# Side-chain swaps in a minibinder against a bacterial RNase H domain

The surface covered by the binder runs across helices, strands and loops of a bacterial RNase H type-1 domain-containing protein. It includes a lysine-bearing loop, a patch of leucine and tyrosine, and a polar stretch of asparagines and arginine. The binder is an 87-residue minibinder that presents two helices to it.

Target sequence: MNFIIYTDGASRGNPGQSACGIVIQSPDGVIWVQDGKYLGITTNNVAEYHAVLWACQRLISDFTKHLPTSVEFRLDSLLLASQLSGKYKVKNANLQVLHQQIKELEKNLGQVTYNYTPRANNFLADKMANMVLDKQLSA

Starting binder: MNELERLDKMEDVLEELLEIVEDSEEYYERKLRRARRQGASPETRARLRIAIAILRVLKTKLEEVFKALLELARLAKKAEKLERREQ

The two are predicted to dock like this:
Amino acid sequence: MNFIIYTDGASRGNPGQSACGIVIQSPDGVIWVQDGKYLGITTNNVAEYHAVLWACQRLISDFTKHLPTSVEFRLDSLLLASQLSGKYKVKNANLQVLHQQIKELEKNLGQVTYNYTPRANNFLADKMANMVLDKQLSA
Amino acid sequence: MNELERLDKMEDVLEELLEIVEDSEEYYERKLRRARRQGASPETRARLRIAIAILRVLKTKLEEVFKALLELARLAKKAEKLERREQ
């Protein structure tokens, strides 16, 4: 199957209270997964990497009968898209750990690409992450 | 400092600036969402939208510089590799 994945990390402070959001869909627009996860205190970039990692894990766990043929990640960070595409260095130790975990899972996902998308096009993943943060922090 | 080291330093500085701009954009976006929920004046919401628009333009220009810097670094690395093989 072919997948398009939107990911976003959200943080209230950098570092700060953080969450990630994912949207896994087919090219024809069918949404298979739309979810968010609270991450605790971390940075914006770490939260975004967690979104990518989590999406990889969900693809592997939720679609075991039909392995991905291609996966296109859409990120609203050019820096992170460039890092995950292998076009830009990853010097931060925490990101290096997550980057390695993502690259290991990629081996199960067919053809994986990481593309930059404008923030306006990433609204649903952003919404999922912020909804989780709003819920977590409204106490 | 050689060419690759100069480019690496430029990448580090630009990366930091992009992070600051992105953090600022998200901060003002959150302020706008809160202002809408709280029924803030049209003037308050317009000021927030203008700030966001300016930050988005700045982000776009910095991203263009970042792409150019990545291409320059790629070419410099390729040239260095070819030079070593000819030795």

All structures and outcomes here come from computation, and no affinity has been measured. Each round applies swaps to the current lead, the best design so far. Swapped residues belong to the binder, and their contact partners to the target.

## Round 1: E15R, E26K, F66M

Glu15 and Phe66 both rest on the target's Leu79 and Tyr88; Glu15 also hydrogen-bonds to Tyr88, and Phe66 reaches Leu78. Glu26 only grazes Ser11, Asn44 and Arg119.

The variant is predicted to associate far less readily than the starting design, which remains the lead. No reliable pose emerges, so disruption of the leucine and tyrosine patch is only a plausible cause.

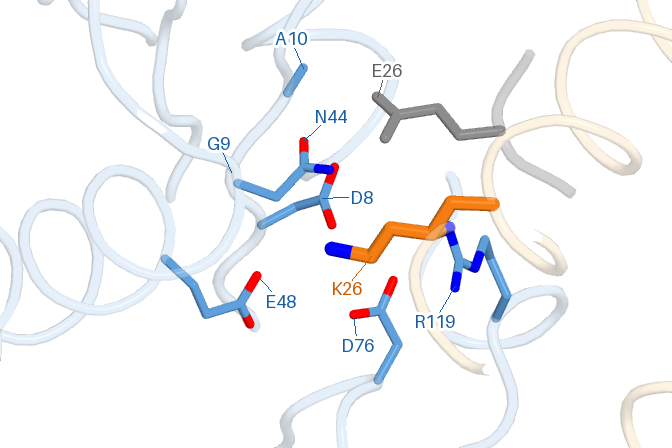
E26K near the target's Asn44, Glu48 and Arg119, with the old side chain gray, the new one orange and target residues blue. Only one of the repeated predictions is pictured each time, with dashes for its possible hydrogen bonds; the description keeps to bonds found in a majority of the models.

## Round 2: E26Q, R30H

Glu26 again has only glancing contacts, and Arg30 merely brushes the target's Ser11 and Arg12.

There is reason to expect stronger binding, and both swaps are carried forward. Gln26 hydrogen-bonds to Asn44 and the backbone of Gly9 and Ser11, while His30 packs against Arg12. The binder's Arg37 gains a salt bridge to Asp134, and its Glu11 a backbone hydrogen bond with Tyr88. An amide can donate hydrogen bonds that a carboxylate cannot, and histidine probably eases repulsion from Arg12, but neither swap is tested alone.

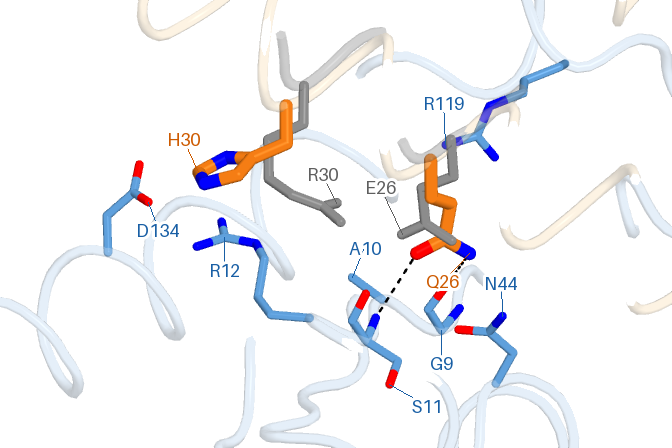
E26Q and R30H beside the target's Gly9, Ser11, Arg12 and Asn44.

## Round 3: E22K, L55I

Glu22 lightly touches the target's Asn45 and Ser77. Leu55, on the second helix, has no lasting contact.

With these swaps, predicted binding comes out stronger, and both join the current lead. Lys22 lies against Asn44, hydrogen-bonds to Asn45 and forms a salt bridge with Glu48, although the binder's Gln26 and Lys59 lose hydrogen bonds to Asn44 and Asp76, respectively. Since Ile55 makes no steady contact, the new charge pairing is the likelier explanation.

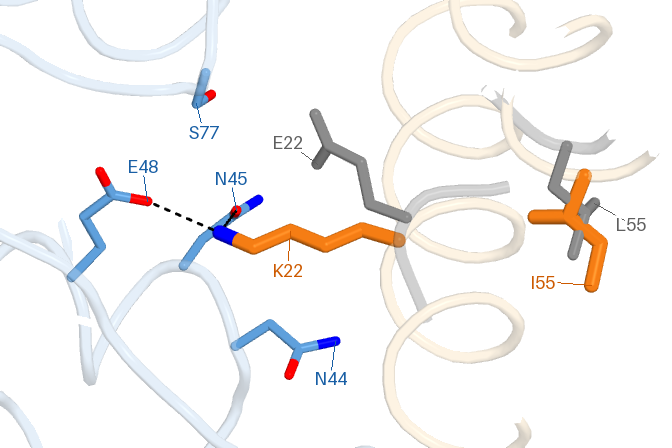
E22K and L55I, shown with the target's Asn44, Asn45 and Glu48.

## Round 4: E11Q, R34Q

Glu11 packs against the target's Tyr88, shares a backbone hydrogen bond with it and pairs with Lys89. Arg34 has no stable partner.

The swaps leave predicted binding about the same and are not kept. Gln11 preserves both Tyr88 contacts without the salt bridge, suggesting that this charge is dispensable. Gln34 also lacks a partner.

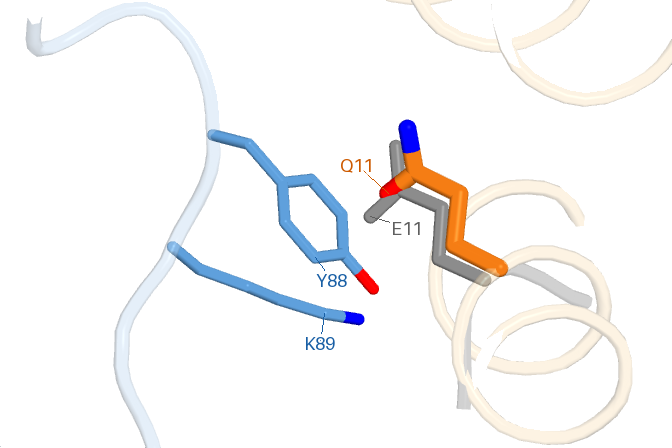
E11Q next to the target's Tyr88 and Lys89.

## Round 5: E19R, E29P, L70R

Glu19 hydrogen-bonds to the target's Asn14, Glu29 pairs with Arg119, and Leu70 leans on Tyr88.

The computed verdict is a severely impaired binder, and the lead stands. Without a dependable pose, the cause is uncertain: proline may distort the first helix, and arginine is a poor substitute for leucine's greasy contact.

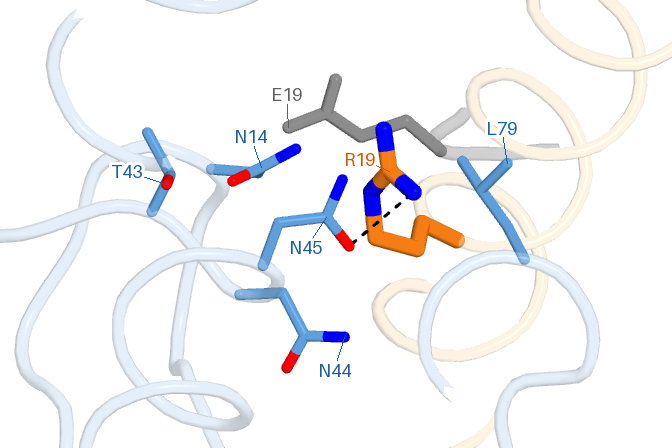
E19R near the target's Asn14, Asn44 and Asn45.

## Round 6: E11D, Q26I

Glu11 holds the target's Tyr88 and Lys89, while Gln26 bonds to the backbone of Gly9 and Ser11.

Relative to the current lead, the pair greatly weakens the modelled association and is dropped. The shorter Asp11 retains only packing on Tyr88. Ile26 rests on Asn44, but its side chain cannot hydrogen-bond. Lost polar contacts at either site could be responsible.

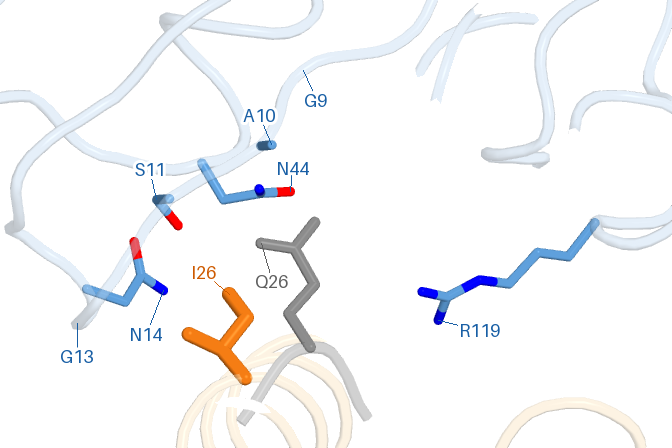
Q26I beside the target's Gly9, Ser11 and Asn44.

## Round 7: E11R, E15Q

Glu11 pairs with the target's Lys89, and its neighbour Glu15 touches Leu79 and hydrogen-bonds to Tyr88.

This variant is expected to associate much less readily and is discarded. Gln15 keeps both contacts, whereas Arg11 merely packs on Tyr88. The binder's Asp8 and Asp12 also lose their salt bridges to Lys89, so a positive charge beside that lysine may unsettle the whole acidic cluster.

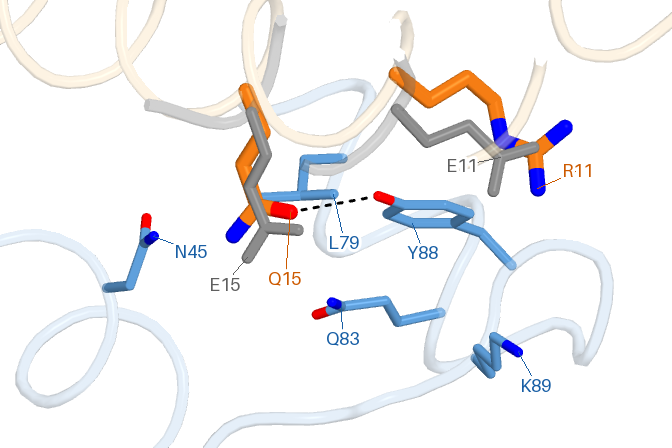
E11R and E15Q with the target's Leu79, Tyr88 and Lys89.

## Round 8: E19N, K59E

Glu19 packs on and hydrogen-bonds to the target's Asn14. Lys59 sits near the similarly charged Arg119.

There is reason to expect neither stronger nor weaker binding, so the lead is unchanged. Asn19 bonds to Asn45 instead, and Glu59 finds no steady partner. Trading one hydrogen bond for another may explain the tie, with no evident return from removing the repulsion.

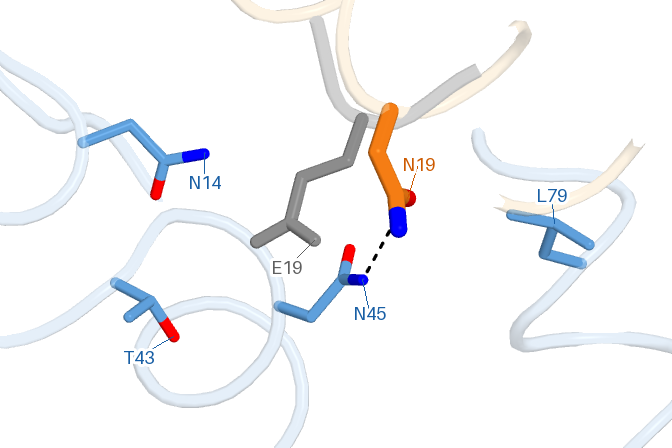
E19N among the target's Asn14, Thr43 and Asn45.

## Round 9: E19P, K22L, L70I

Glu19 contacts the target's Asn14; Lys22 engages Asn44, Asn45 and Glu48; Leu70 touches Tyr88.

With these swaps, modelled binding comes out far weaker, and none is retained. Ile70 still meets Tyr88, and Pro19 makes a backbone hydrogen bond with Asn44, but Leu22 keeps only the packing on Asn44. The missing salt bridge and a proline within the helix are both likely costs.

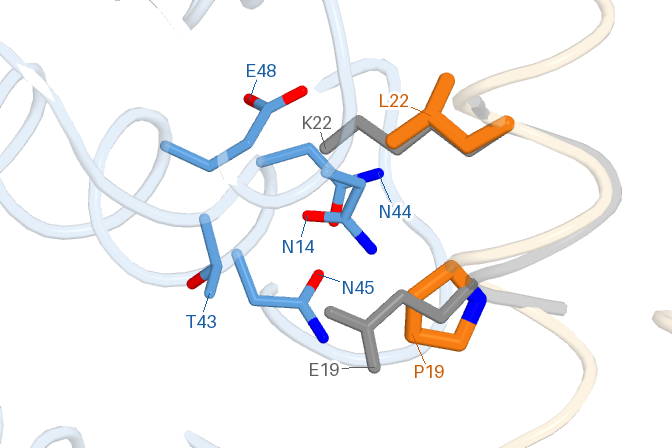
E19P and K22L facing the target's Asn14, Asn44, Asn45 and Glu48.

## Round 10: L18E, R33F

Leu18 has no regular contact. Arg33 packs on and hydrogen-bonds to the target's Asn130, despite the nearby charge of Arg12.

These swaps hurt predicted binding badly and are set aside. Glu18 bonds to Ser77 and touches Leu79, but Phe33 only skims Asp134, and the binder's Asp8, Glu11 and Asp12 lose bonds to the Tyr88–Lys89 loop. Placing charge against a leucine, or giving up Asn130, may outweigh the new contacts.

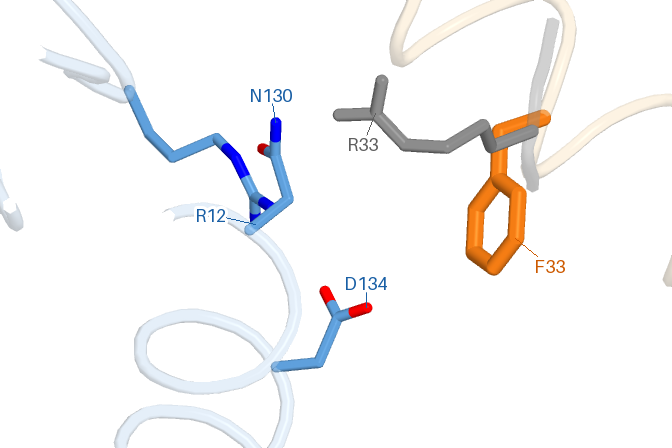
R33F near the target's Arg12, Asn130 and Asp134.

## Round 11: E11Y, E19R, D23H

Glu11 binds the target's Tyr88 and Lys89, while Glu19 and Asp23 both lie against Asn14.

The predicted verdict is a heavily impaired binder, which is not pursued. Tyr11 only packs on Tyr88, Arg19 scarcely reaches the asparagines, and His23 rests on Gly13 and Asn14. The binder's Asp8 and Asp12 lose bonds to Lys89, and its Gln26 one to Ser11, suggesting that the bulkier residues displace the first helix.

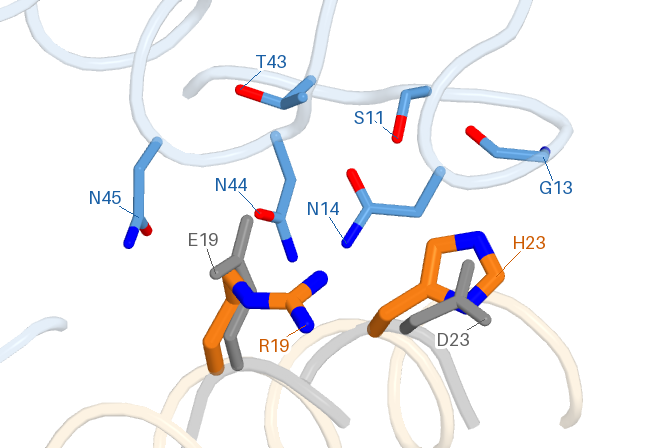
E19R and D23H beside the target's Gly13, Asn14 and Asn45.

## Round 12: D12N, H30E

Asp12 forms salt bridges with the target's Lys89 and Lys91, and His30 packs on Arg12.

Relative to the current lead, the swaps weaken the computed association and are left behind. Asn12 keeps just a hydrogen bond to Lys89. Glu30 pairs with Arg12 but approaches the negative Asp134. That mixed gain apparently fails to repay the lost lysine pairings.

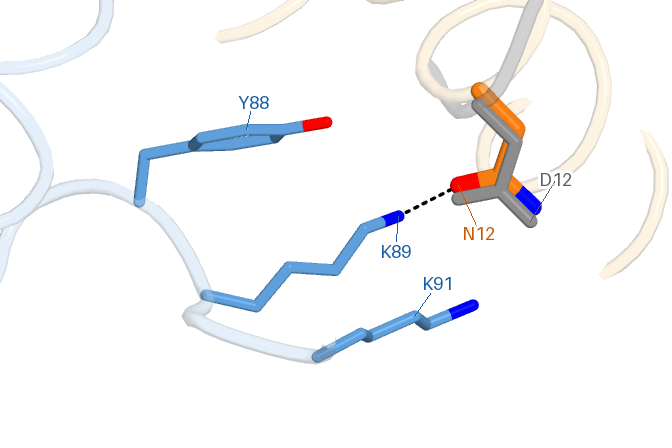
D12N next to the target's Lys89 and Lys91.

## Round 13: D12Y, F66I

Asp12 pairs with the target's two loop lysines, and Phe66 covers Leu78, Leu79 and Tyr88.

The variant is predicted to associate far less readily, so the lead holds. No trustworthy pose is found; losing a charge pairing and an aromatic contact together could account for this.

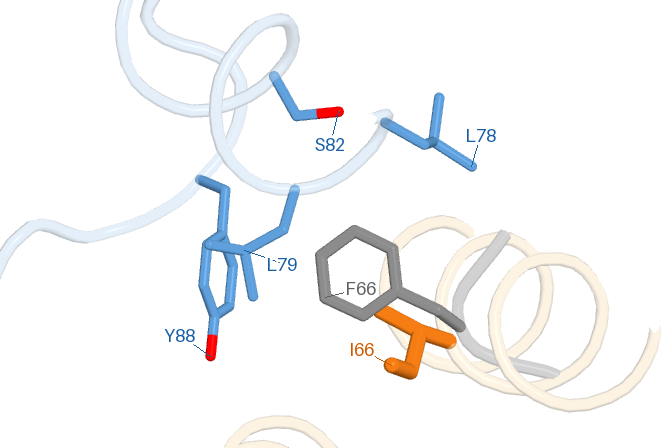
F66I, laid onto the earlier design's pose, with the target's Leu78, Leu79 and Tyr88.

## Round 14: H30D, R33S

His30 rests on the target's Arg12, and Arg33 bonds to Asn130.

There is reason to expect weaker binding, and neither swap is adopted. Asp30 gains a salt bridge to Arg12, but Ser33 makes no lasting contact, and the binder's Glu63 stops packing on Tyr116. Serine is probably too short to reach Asn130, although an acid at position 30 has now featured in two setbacks.

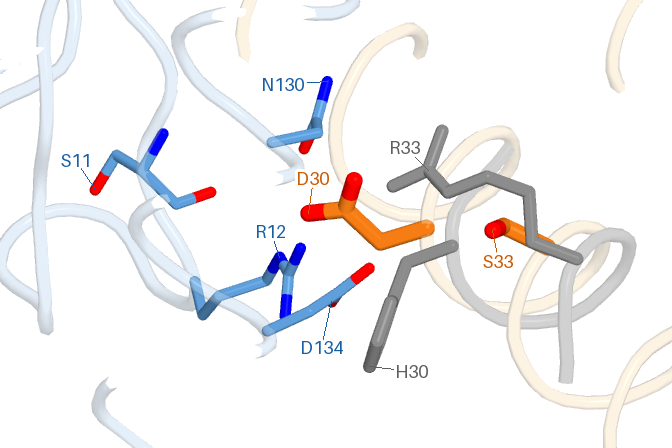
H30D and R33S near the target's Arg12, Asn130 and Asp134.

## Round 15: D12G, E29D, E63L

Asp12 pairs with the target's Lys89 and Lys91, and Glu29 with Arg119. Glu63 packs on Leu78 and Tyr116, hydrogen-bonding to the latter.

With these swaps, computed binding comes out much weaker, and all are rejected. Asp29 keeps its salt bridge, Leu63 packs without the hydrogen bond, and Gly12 loses both lysines. Glycine may also loosen the helix, since the binder's Asp8 and Glu11 lose their backbone hydrogen bonds with the target.

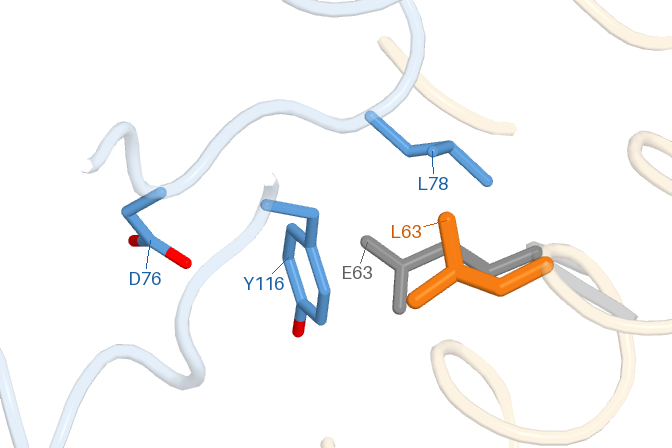
E63L beside the target's Asp76, Leu78 and Tyr116.

## Round 16: E29G, F66L

Glu29 pairs with the target's Arg119, while Phe66 spans Leu78, Leu79 and Tyr88.

The pair hurts modelled binding severely and is not kept. Gly29 has no steady contact, Leu66 misses Leu78, and the binder's Glu63 lets go of Tyr116. Both helices seem to lose purchase, so neither swap can be singled out.

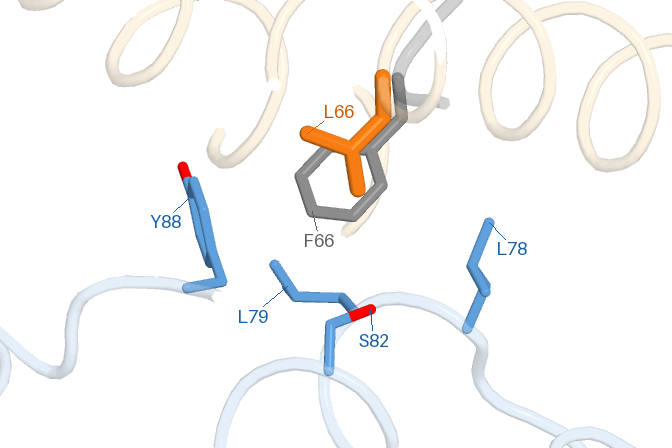
F66L against the target's Leu78, Leu79 and Tyr88.

## Round 17: E19N, K61S, A73E

Glu19 bonds to the target's Asn14. Neither Lys61 nor Ala73 has a persistent contact.

The predicted verdict is an improved binder, and all three swaps enter the current lead. Asn19 bonds to Asn45, and the binder's Gln26 regains its bond to Asn44. However, E19N brought no gain alongside K59E, and Ser61 and Glu73 make no steady contact, so the contacts do not fully explain the result.

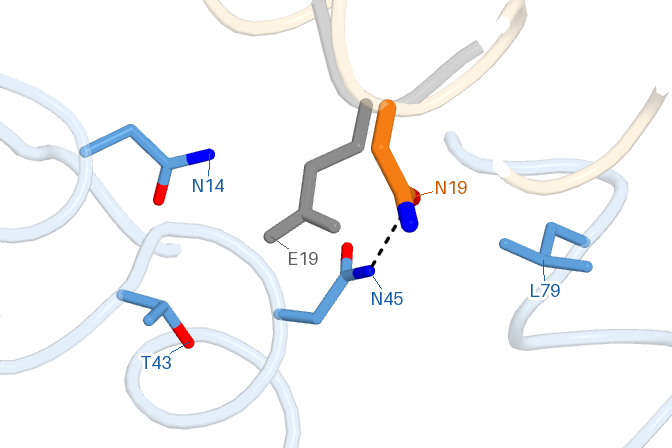
E19N with the target's Asn14, Asn45 and Leu79.

## Round 18: K22N, K59E, F66V

Lys22 now packs on the target's Asn44 and pairs with Glu48 and Asp76. Lys59 grazes Arg119, and Phe66 covers Leu78, Leu79 and Tyr88.

Relative to the current lead, these swaps sharply weaken the predicted association and are dropped. Asn22 loses both salt bridges, Val66 no longer reaches Tyr88, and Glu59 remains marginal. Since K59E was tolerated alongside E19N, the other two swaps are the likelier causes.

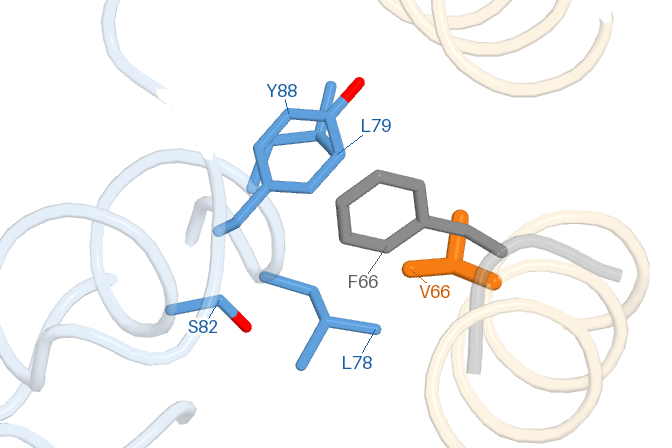
F66V beside the target's Leu78, Leu79 and Tyr88.

## What the target wants from a binder

The best design comes from round 17. It carries E19N, E22K, E26Q, R30H, L55I, K61S and A73E, and is predicted to bind far better than the starting design, with a confidently modelled interface.

Final binder: MNELERLDKMEDVLEELLNIVKDSEQYYEHKLRRARRQGASPETRARLRIAIAIIRVLKTSLEEVFKALLELERLAKKAEKLERREQ

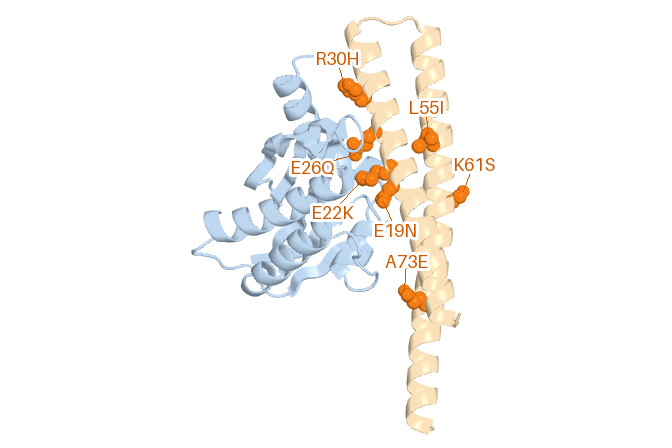
The final complex, with the target pale blue, the binder pale orange and side chains that differ from the start as orange spheres.

The predictions favor acids at binder positions 8 and 12, facing the target's Lys89 and Lys91, and glutamate or glutamine at 11, beside Tyr88. They favor phenylalanine at 66 on the Leu78, Leu79 and Tyr88 patch, flanked by the binder's Glu15 and Leu70, with its Glu63 bonding to the target's Tyr116.

Along the polar stretch, the preferred binder offers Asn19 to Asn45, Lys22 to Glu48 and Asp76, and Gln26 to the backbone of Gly9 and Ser11. Its Glu29 meets Arg119, His30 meets Arg12, Arg33 meets Asn130, and Arg37 meets Asp134.

The predictions disfavor proline or glycine in the first helix, arginine at 11 or 19, neutral replacements at 12 or 22, and non-aromatic residues at 66. Because every swap was tested in combination, these position-by-position preferences remain inferences.